# Nanobody mutations against UPF0235 protein MBEBAB_0597

The target is UPF0235 protein MBEBAB_0597: MTRLTVRLTPRGGADCIDGWETDAGGRPVLKVRVRAAPTDGQANAGLLVLIARTLKIPKSDVALARGASARVKTLEITGLSEAEIRARLDLDG

Starting nanobody, numbered sequentially along the chain: QLQLVESGGGLVQAGGSMRLSCAASRNTENDVVGWHRQAPGKQRELVAKIASSYIDYADSVKGRFTISRDNTKNTVYLQMNSLKVEDTAVYYCAAVDAETKRTYWGQGTQVTVSS

A model of the two together, with the target as the first chain:
Amino acid sequence: MTRLTVRLTPRGGADCIDGWETDAGGRPVLKVRVRAAPTDGQANAGLLVLIARTLKIPKSDVALARGASARVKTLEITGLSEAEIRARLDLDG
Amino acid sequence: QLQLVESGGGLVQAGGSMRLSCAASRNTENDVVGWHRQAPGKQRELVAKIASSYIDYADSVKGRFTISRDNTKNTVYLQMNSLKVEDTAVYYCAAVDAETKRTYWGQGTQVTVSS
Repeated sequence: MTRLTVRLTPRGGADCIDGWETDAGGRPVLKVRVRAAPTDGQANAGLLVLIARTLKIPKSDVALARGASARVKTLEITGLSEAEIRARLDLDG
Repeated sequence: QLQLVESGGGLVQAGGSMRLSCAASRNTENDVVGWHRQAPGKQRELVAKIASSYIDYADSVKGRFTISRDNTKNTVYLQMNSLKVEDTAVYYCAAVDAETKRTYWGQGTQVTVSS
């Protein structure tokens, strides 16, 4: 199980992954936009679908672990290593 | 810290073939390396990418383009077959450093497909 930190923009005009940024502690954060309506639940659902689709894994292998009401969230990914996740996410777009 | 130099672009007739090369200043076996293209008036788009365990292509080029690498030469190739006028673009090599997660871009090489 691999953790992925995401900054979500819930009314971003499109469903897409915008690359990586670094937080204040030097940790990588994936920037993601979703088109879904601004409720936390709809935005979170859109995020999980987008990540699962991009990684080409079942939706059930992507879980929201922390940050249901925050823009910075932690996801848990089942079945892929950190290197495999990066390979599928990097240069996507 | 990572330099990427594209070569192999030029003029080619529709239906023809061309191979692009992306020479890196160091071994990129552990990095994600890919080709993007930008046609006039359009946004830059991913064409193909390669990592140690993963290759992906844009739908518009599947079956016609092949990405490959030669780690002994620190070079990634894009073999483009059955070229179409709509493949005309500036092609850019890009890589994401596995450790720093920084993205590096080459200067681009023009591919022009004439009818």

All structures and outcomes are computed rather than measured, with each effect drawn from a comparison of predicted interfaces.

## Round 1: threonine 103 to tryptophan

With tryptophan at this CDR3 position, the nanobody is predicted to bind far worse than the starting design. Thr103 only grazes the target's Leu91, and the mutant has no reliable placement on the target. The large indole ring probably lacks room there.

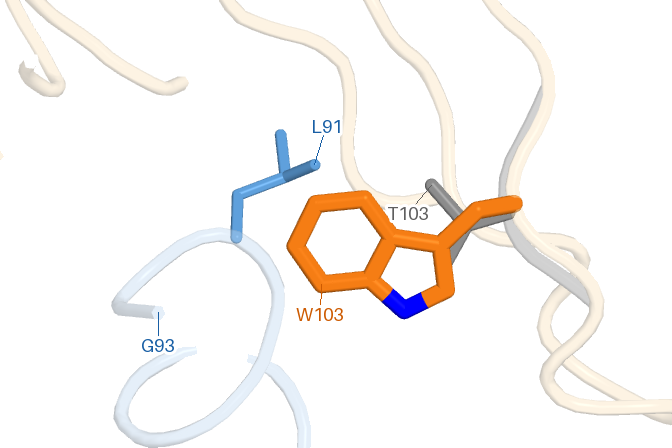
Threonine 103 to tryptophan beside target Leu91 and Gly93, with the old side chain gray, the new one orange and target residues blue. Each close-up shows one of several predicted models, with close polar atoms joined by dashes; the text counts only contacts that most of the models share.

## Round 2: alanine 94 to isoleucine, lysine 101 to methionine

This CDR3 pair ranks far worse than the start. Ala94 rests against target Leu91, while Lys101 lies on target Trp20, near the like charge of Arg86. No dependable complex emerges. Methionine would remove the repulsion, but isoleucine may crowd Leu91, and their effects cannot be separated.

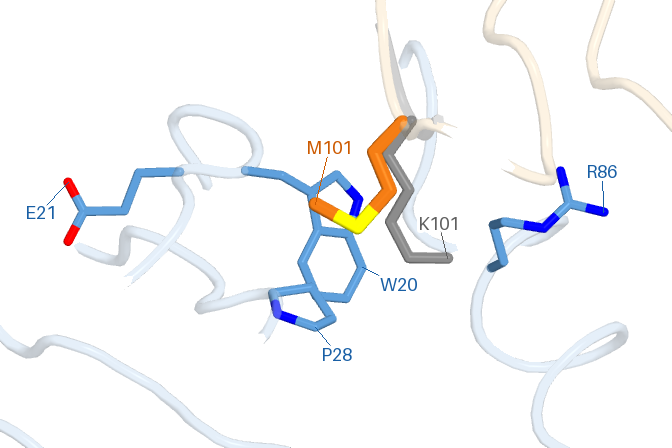
Lysine 101 to methionine, laid onto the earlier pose, with target Trp20, Glu21, Pro28 and Arg86.

## Round 3: aspartate 31 to glutamate, serine 53 to aspartate, tyrosine 54 to proline

Together these mutations rank far worse than the start. Asp31 has no stable contact and Ser53 just brushes target Glu84, but Tyr54 covers target Ala87 and Arg88 and hydrogen-bonds to Lys56. The mutant's placement is uncertain. Proline removes the aromatic ring and may distort CDR2, while Asp53 could repel Glu84.

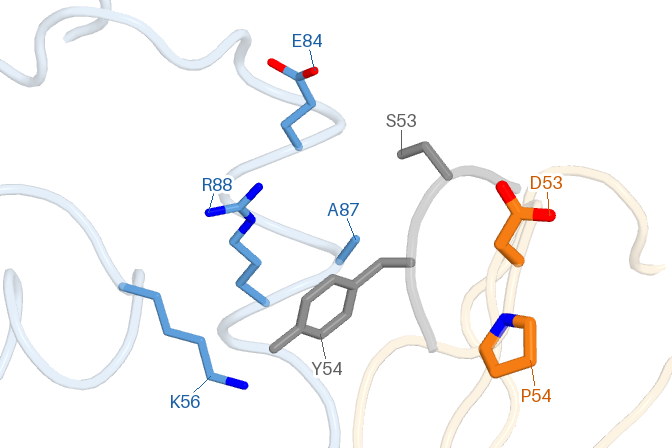
Tyrosine 54 to proline and serine 53 to aspartate, on the earlier pose, with target Lys56, Glu84, Ala87 and Arg88.

## Round 4: alanine 98 to serine, lysine 101 to arginine

The double mutant is predicted to bind better and becomes the best design so far. Arg101 keeps lysine's contact with target Trp20 and also reaches Pro28 and Arg86. Its flat guanidinium group plausibly offers more packing surface, although it still puts positive charge near Arg86. Ser98 gives up alanine's faint contact with that residue, and binder Val32 loses target Ala87. The contacts point to arginine, but this round does not isolate it.

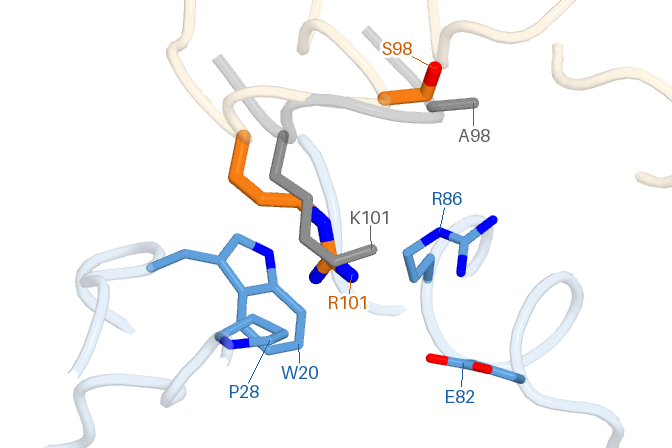
Lysine 101 to arginine and alanine 98 to serine, with target Trp20, Pro28, Glu82 and Arg86.

## Round 5: valine 32 to isoleucine, alanine 51 to tryptophan

Enlarging both residues ranks far worse than the best design so far. Val32 in CDR1 sits against target Asp90 and Leu91, and Ala51 in CDR2 against Ala87. The prediction no longer settles on a bound arrangement, perhaps because tryptophan cannot fit where a methyl group already meets the target's helix.

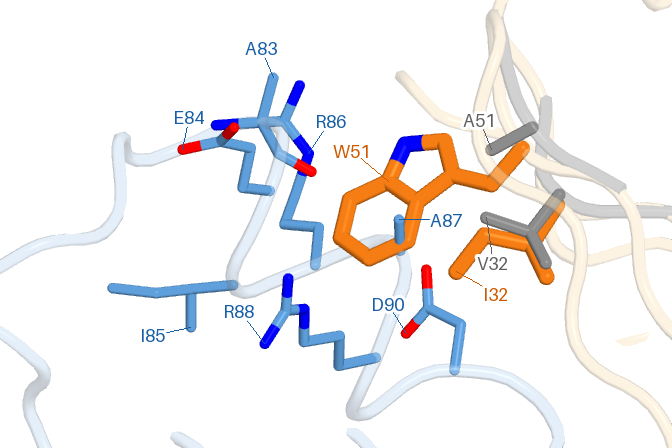
Valine 32 to isoleucine and alanine 51 to tryptophan, on the earlier pose, with target residues including Ala87 and Asp90.

## Round 6: lysine 49 to arginine, arginine 101 to aspartate

This variant is predicted to bind far worse. Lys49 in CDR2 hydrogen-bonds to the target backbone at Ala87, Arg88 and Asp90, an arrangement that may suit a compact ammonium group better than a guanidinium. Aspartate is probably too short to replace Arg101 across target Trp20 and Pro28. Without a trustworthy mutant complex, both explanations remain open.

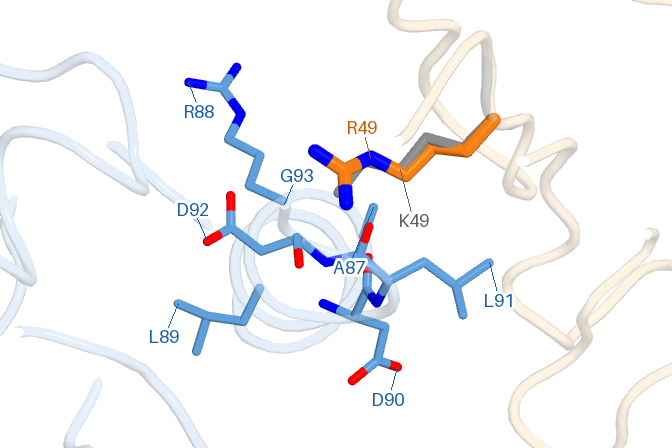
Lysine 49 to arginine, on the earlier pose, with target Ala87 through Gly93.

## Round 7: serine 53 to tyrosine, tyrosine 54 to phenylalanine

The CDR2 pair ranks far worse. Position 53 makes no lasting contact before or after. Phe54 keeps target Arg88 but loses Ala87, which binder Val32 regains, and Arg101 slips off target Pro28. Tyrosine's hydroxyl may help seat the ring at 54, but these modest shifts do not fully explain so large a drop.

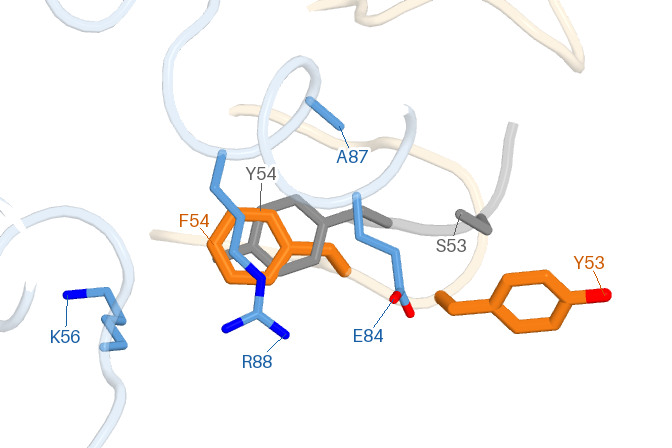
Tyrosine 54 to phenylalanine and serine 53 to tyrosine, with target Lys56, Glu84, Ala87 and Arg88.

## Round 8: glycine 34 to phenylalanine

Adding this ring to CDR1 gives a design that ranks far worse. Gly34 lies just within reach of target Leu91, and the mutant cannot be placed with confidence. Phenylalanine likely occupies space that the leucine needs.

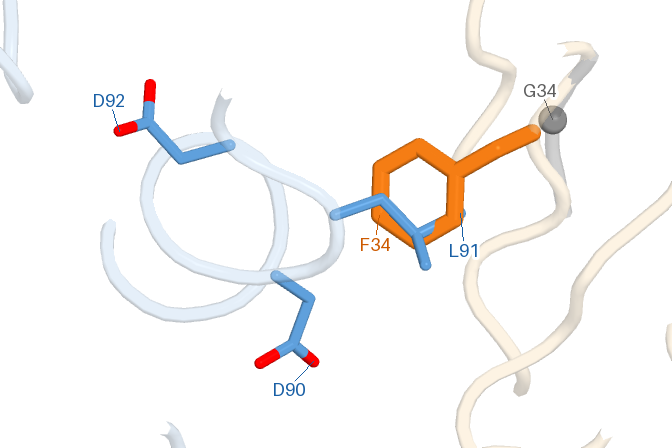
Glycine 34 to phenylalanine, on the earlier pose, with target Asp90, Leu91 and Asp92.

## Round 9: glutamate 99 to tyrosine, arginine 102 to lysine

The pair ranks about the same as the best design so far and is not kept. Neither CDR3 position engages the target consistently with either side chain, which fits the unchanged ranking.

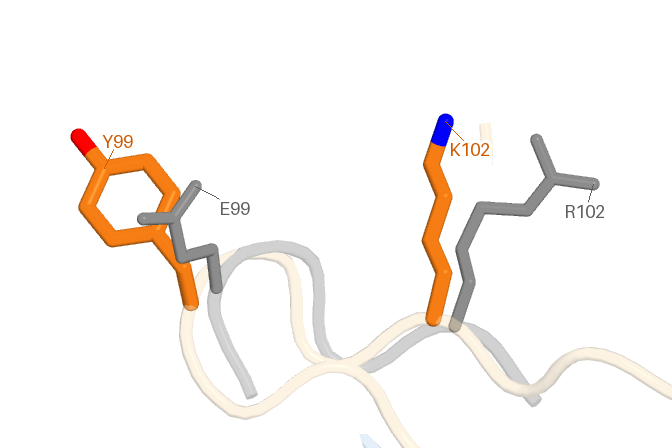
Glutamate 99 to tyrosine and arginine 102 to lysine, with no target residue close enough to draw.

## Round 10: arginine 101 to tyrosine

With this single mutation the nanobody is predicted to bind better, and tyrosine is carried forward. Tyr101 preserves the packing against target Trp20, Pro28 and Arg86, removes the like charge beside Arg86, and hydrogen-bonds to Glu82 and Arg86. Binder Asp97 and Ser98 also gain backbone hydrogen bonds to Arg86. A neutral ring with a polar tip appears to suit this partly hydrophobic, partly charged patch, enough to outweigh binder Asp56 now lying near the like charge of target Asp92.

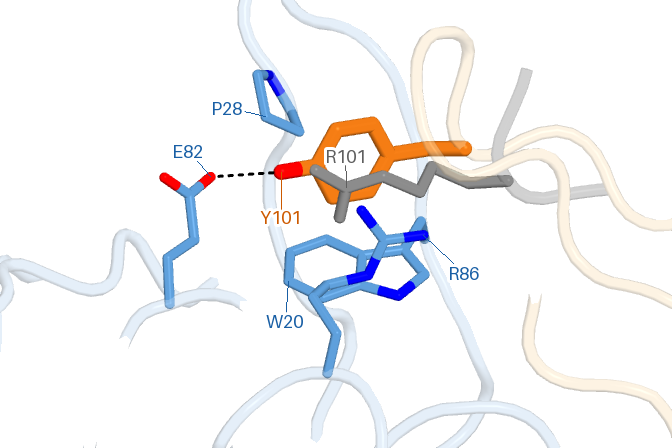
Arginine 101 to tyrosine, with target Trp20, Pro28, Glu82 and Arg86.

## Round 11: valine 96 to serine, serine 98 to aspartate

Against the new best design so far, this pair ranks far worse. Val96 presses on target Asp90 and Leu91, and Ser98 makes a backbone hydrogen bond to target Arg86. No convincing complex is found. Serine would strip hydrophobic cover from Leu91, though aspartate could also disturb the loop.

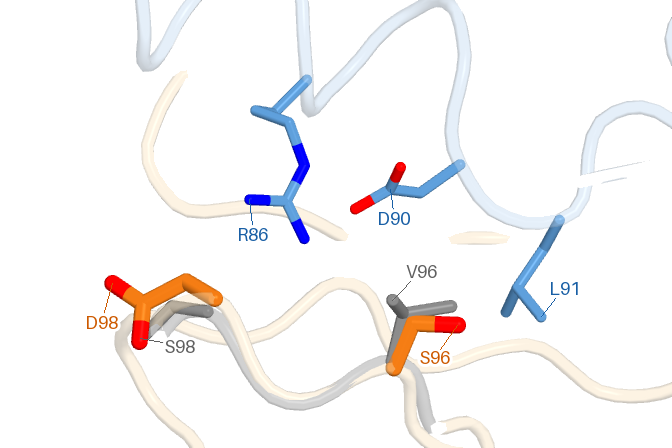
Valine 96 to serine and serine 98 to aspartate, on the earlier pose, with target Arg86, Asp90 and Leu91.

## Round 12: glycine 34 to serine

The serine variant is predicted to bind far worse. Like phenylalanine, it replaces glycine's slight contact with target Leu91 and leaves the binding mode unresolved. That even a small side chain does this suggests a need for empty space, or for a backbone shape that glycine favors.

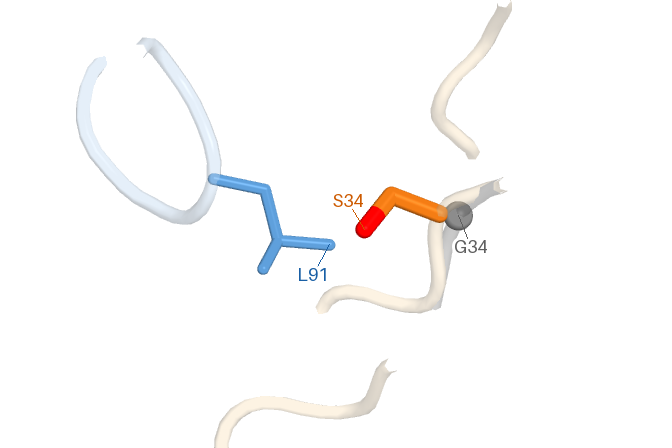
Glycine 34 to serine, on the earlier pose, with target Leu91.

## Round 13: valine 32 to isoleucine, tyrosine 101 to phenylalanine

These two conservative mutations rank far worse. Ile32 keeps valine's contacts and adds target Ala87. Phe101 retains the ring packing but cannot hydrogen-bond to target Glu82 or Arg86. The bonds from binder Tyr54 to target Lys56 and from binder Asp97 to Arg86 also disappear, as does the repulsion near target Asp92. The missing hydroxyl is a plausible cause, but the bulkier Ile32 may also shift the interface.

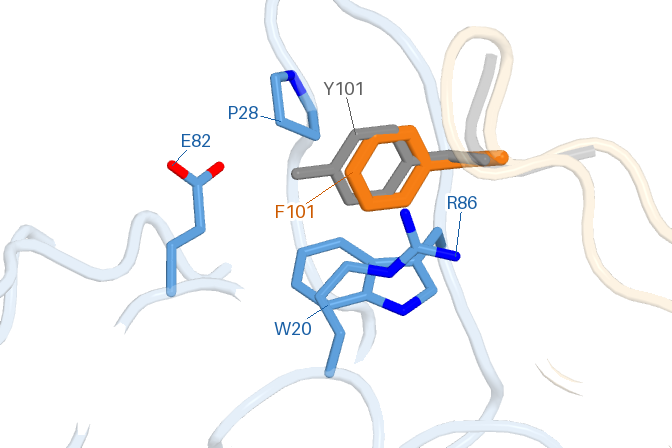
Tyrosine 101 to phenylalanine, with target Trp20, Pro28, Glu82 and Arg86.

## Round 14: valine 96 to proline, aspartate 97 to glycine

Changing these CDR3 neighbors gives a design predicted to bind far worse. Val96 had covered target Asp90 and Leu91, and Asp97 had held target Arg86 through a backbone hydrogen bond. The variant lacks a well-defined placement, possibly because rigid proline beside flexible glycine reshapes the loop.

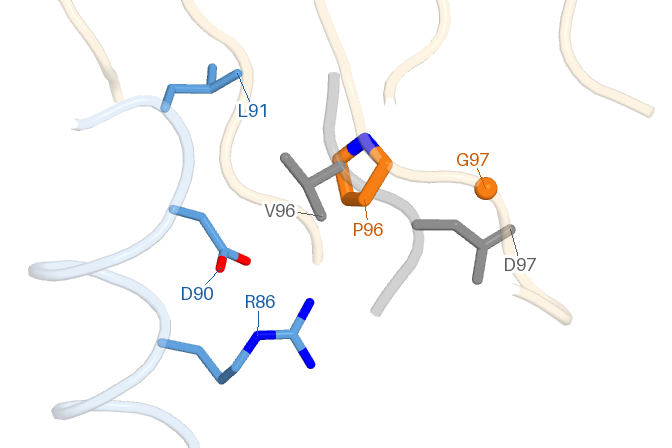
Valine 96 to proline and aspartate 97 to glycine, on the earlier pose, with target Arg86, Asp90 and Leu91.

## Round 15: glutamate 29 to isoleucine, serine 98 to alanine, arginine 102 to lysine

The triple mutant ranks better, and all three mutations are kept. Positions 29 and 102 have no persistent target contact before or after. Ala98, the starting residue restored, keeps the backbone hydrogen bond to target Arg86, so that bond does not need serine's hydroxyl. Binder Asp56 is no longer close to target Asp92, which may ease repulsion, but the contacts do not show which mutation helps.

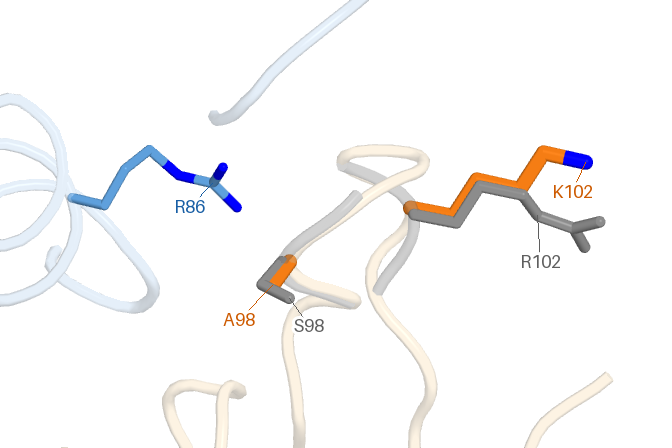
Serine 98 to alanine and arginine 102 to lysine, with target Arg86.

## Round 16: valine 32 to tyrosine, tyrosine 54 to tryptophan, tyrosine 101 to glutamine

This combination is predicted to bind far worse than the best design so far. It alters three contact residues and yields no credible complex. Tyr32 may crowd target Asp90 and Leu91, Trp54 lacks the hydroxyl suited to target Lys56, and Gln101 has no ring to lay against target Trp20. Any of these could contribute.

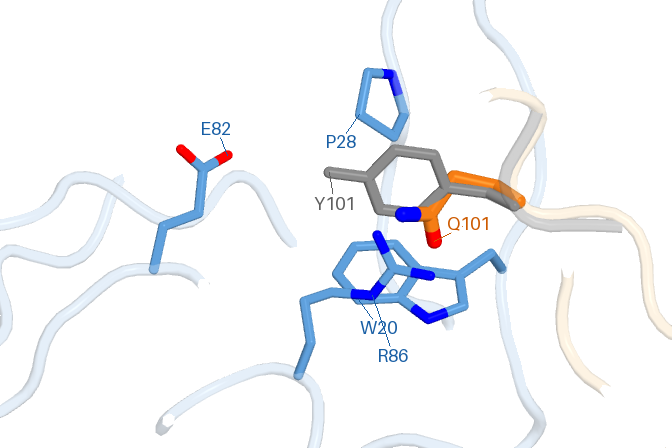
Tyrosine 101 to glutamine, on the earlier pose, with target Trp20, Pro28, Glu82 and Arg86.

## Round 17: tyrosine 54 to proline, tyrosine 101 to tryptophan

Replacing both tyrosines ranks far worse. The bound arrangement becomes uncertain, as in round 3, which also included Pro54. Proline probably forfeits the contacts with target Lys56, Ala87 and Arg88, so the round says little about how Trp101 alone would fit against target Trp20, Pro28 and Arg86.

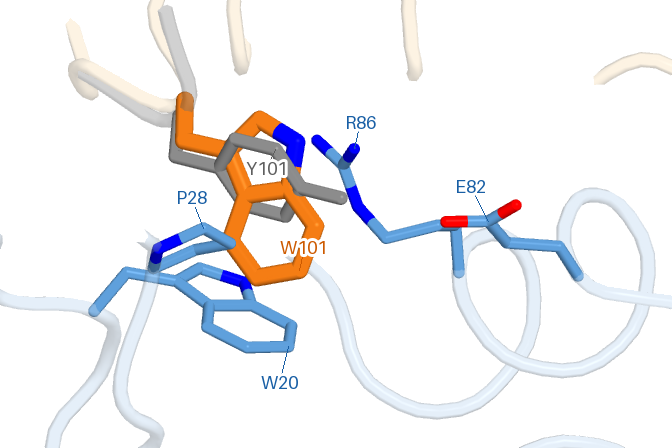
Tyrosine 101 to tryptophan, on the earlier pose, with target Trp20, Pro28, Glu82 and Arg86.

## Round 18: threonine 28 to isoleucine, tyrosine 101 to arginine

The pair is predicted to bind worse. Binder position 28 has no regular target contact in either form. Arg101 keeps tyrosine's packing partners and forms a salt bridge with target Glu82, but trades the hydrogen bond to target Arg86 for a nearby like charge. Binder Asp97 and Ala98 also lose their backbone bonds to Arg86.

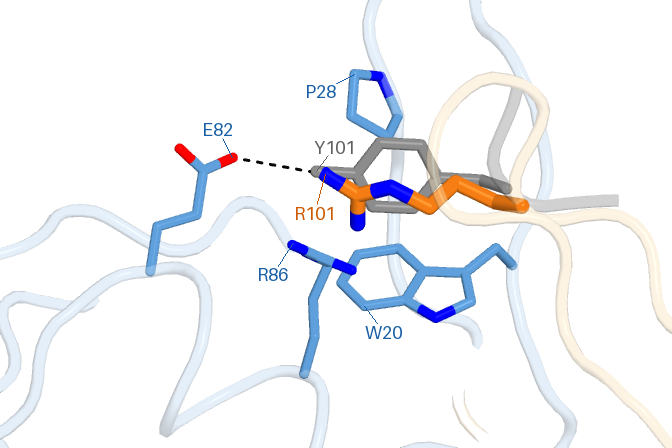
Tyrosine 101 to arginine, with target Trp20, Pro28, Glu82 and Arg86.

## Round 19: tyrosine 101 to arginine

On its own, arginine also ranks worse, so Ile28 is not needed to explain the previous result. The salt bridge to target Glu82 forms again and the same bonds to Arg86 vanish, along with one from framework His36 to the backbone of target Leu91. Pairing with Glu82 apparently does not repay these losses.

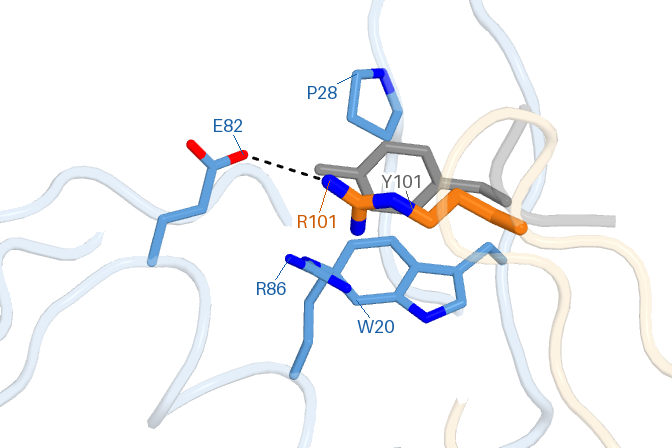
Tyrosine 101 to arginine, beside target Trp20, Pro28, Glu82 and Arg86.

## Final design: glutamate 29 to isoleucine, lysine 101 to tyrosine, arginine 102 to lysine

The design from round 15 is the best overall. With these three net mutations it ranks far better than the start, and its interface is predicted with confidence.

Final sequence: QLQLVESGGGLVQAGGSMRLSCAASRNTINDVVGWHRQAPGKQRELVAKIASSYIDYADSVKGRFTISRDNTKNTVYLQMNSLKVEDTAVYYCAAVDAETYKTYWGQGTQVTVSS

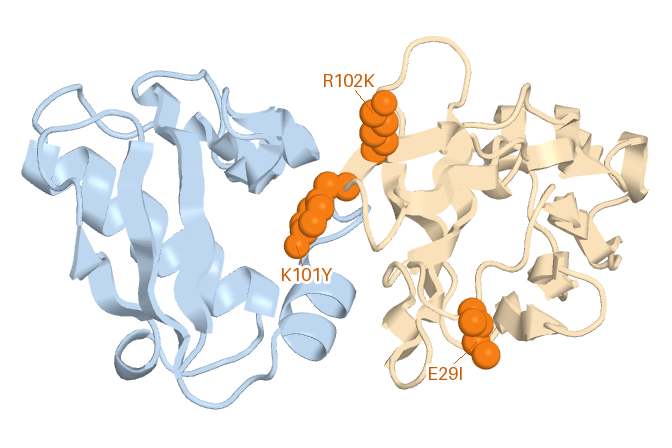
The final complex, with the target pale blue, the binder pale orange and side chains that differ from the start as orange spheres.

## What this target wants from a binder

The predictions favor tyrosine at binder position 101, where it lies against target Trp20, Pro28 and Arg86 and offers hydrogen bonding without positive charge. Its advantage over arginine is the only gain isolated by single mutations, and it comes with backbone bonds from binder residues 97 and 98 to Arg86.

Around target Leu91, they favor keeping the binder's compact hydrophobic Val32, Ala94 and Val96, together with His36 and glycine at 34. In CDR2, they favor Lys49 to bond the target backbone, a small Ala51 against target Ala87, Tyr54 over target Ala87 and Arg88, and Asp56 for a salt bridge with target Lys56. Most of these preferences are inferred from combined mutations, and those for His36 and Asp56 from contacts alone.

The clearest things to avoid are a side chain at 34, tryptophan at 103 and positive charge at 101. Less directly, the predictions also disfavor added bulk at 32, 51 or 94, proline at 54 or 96, and a small polar residue in place of Val96.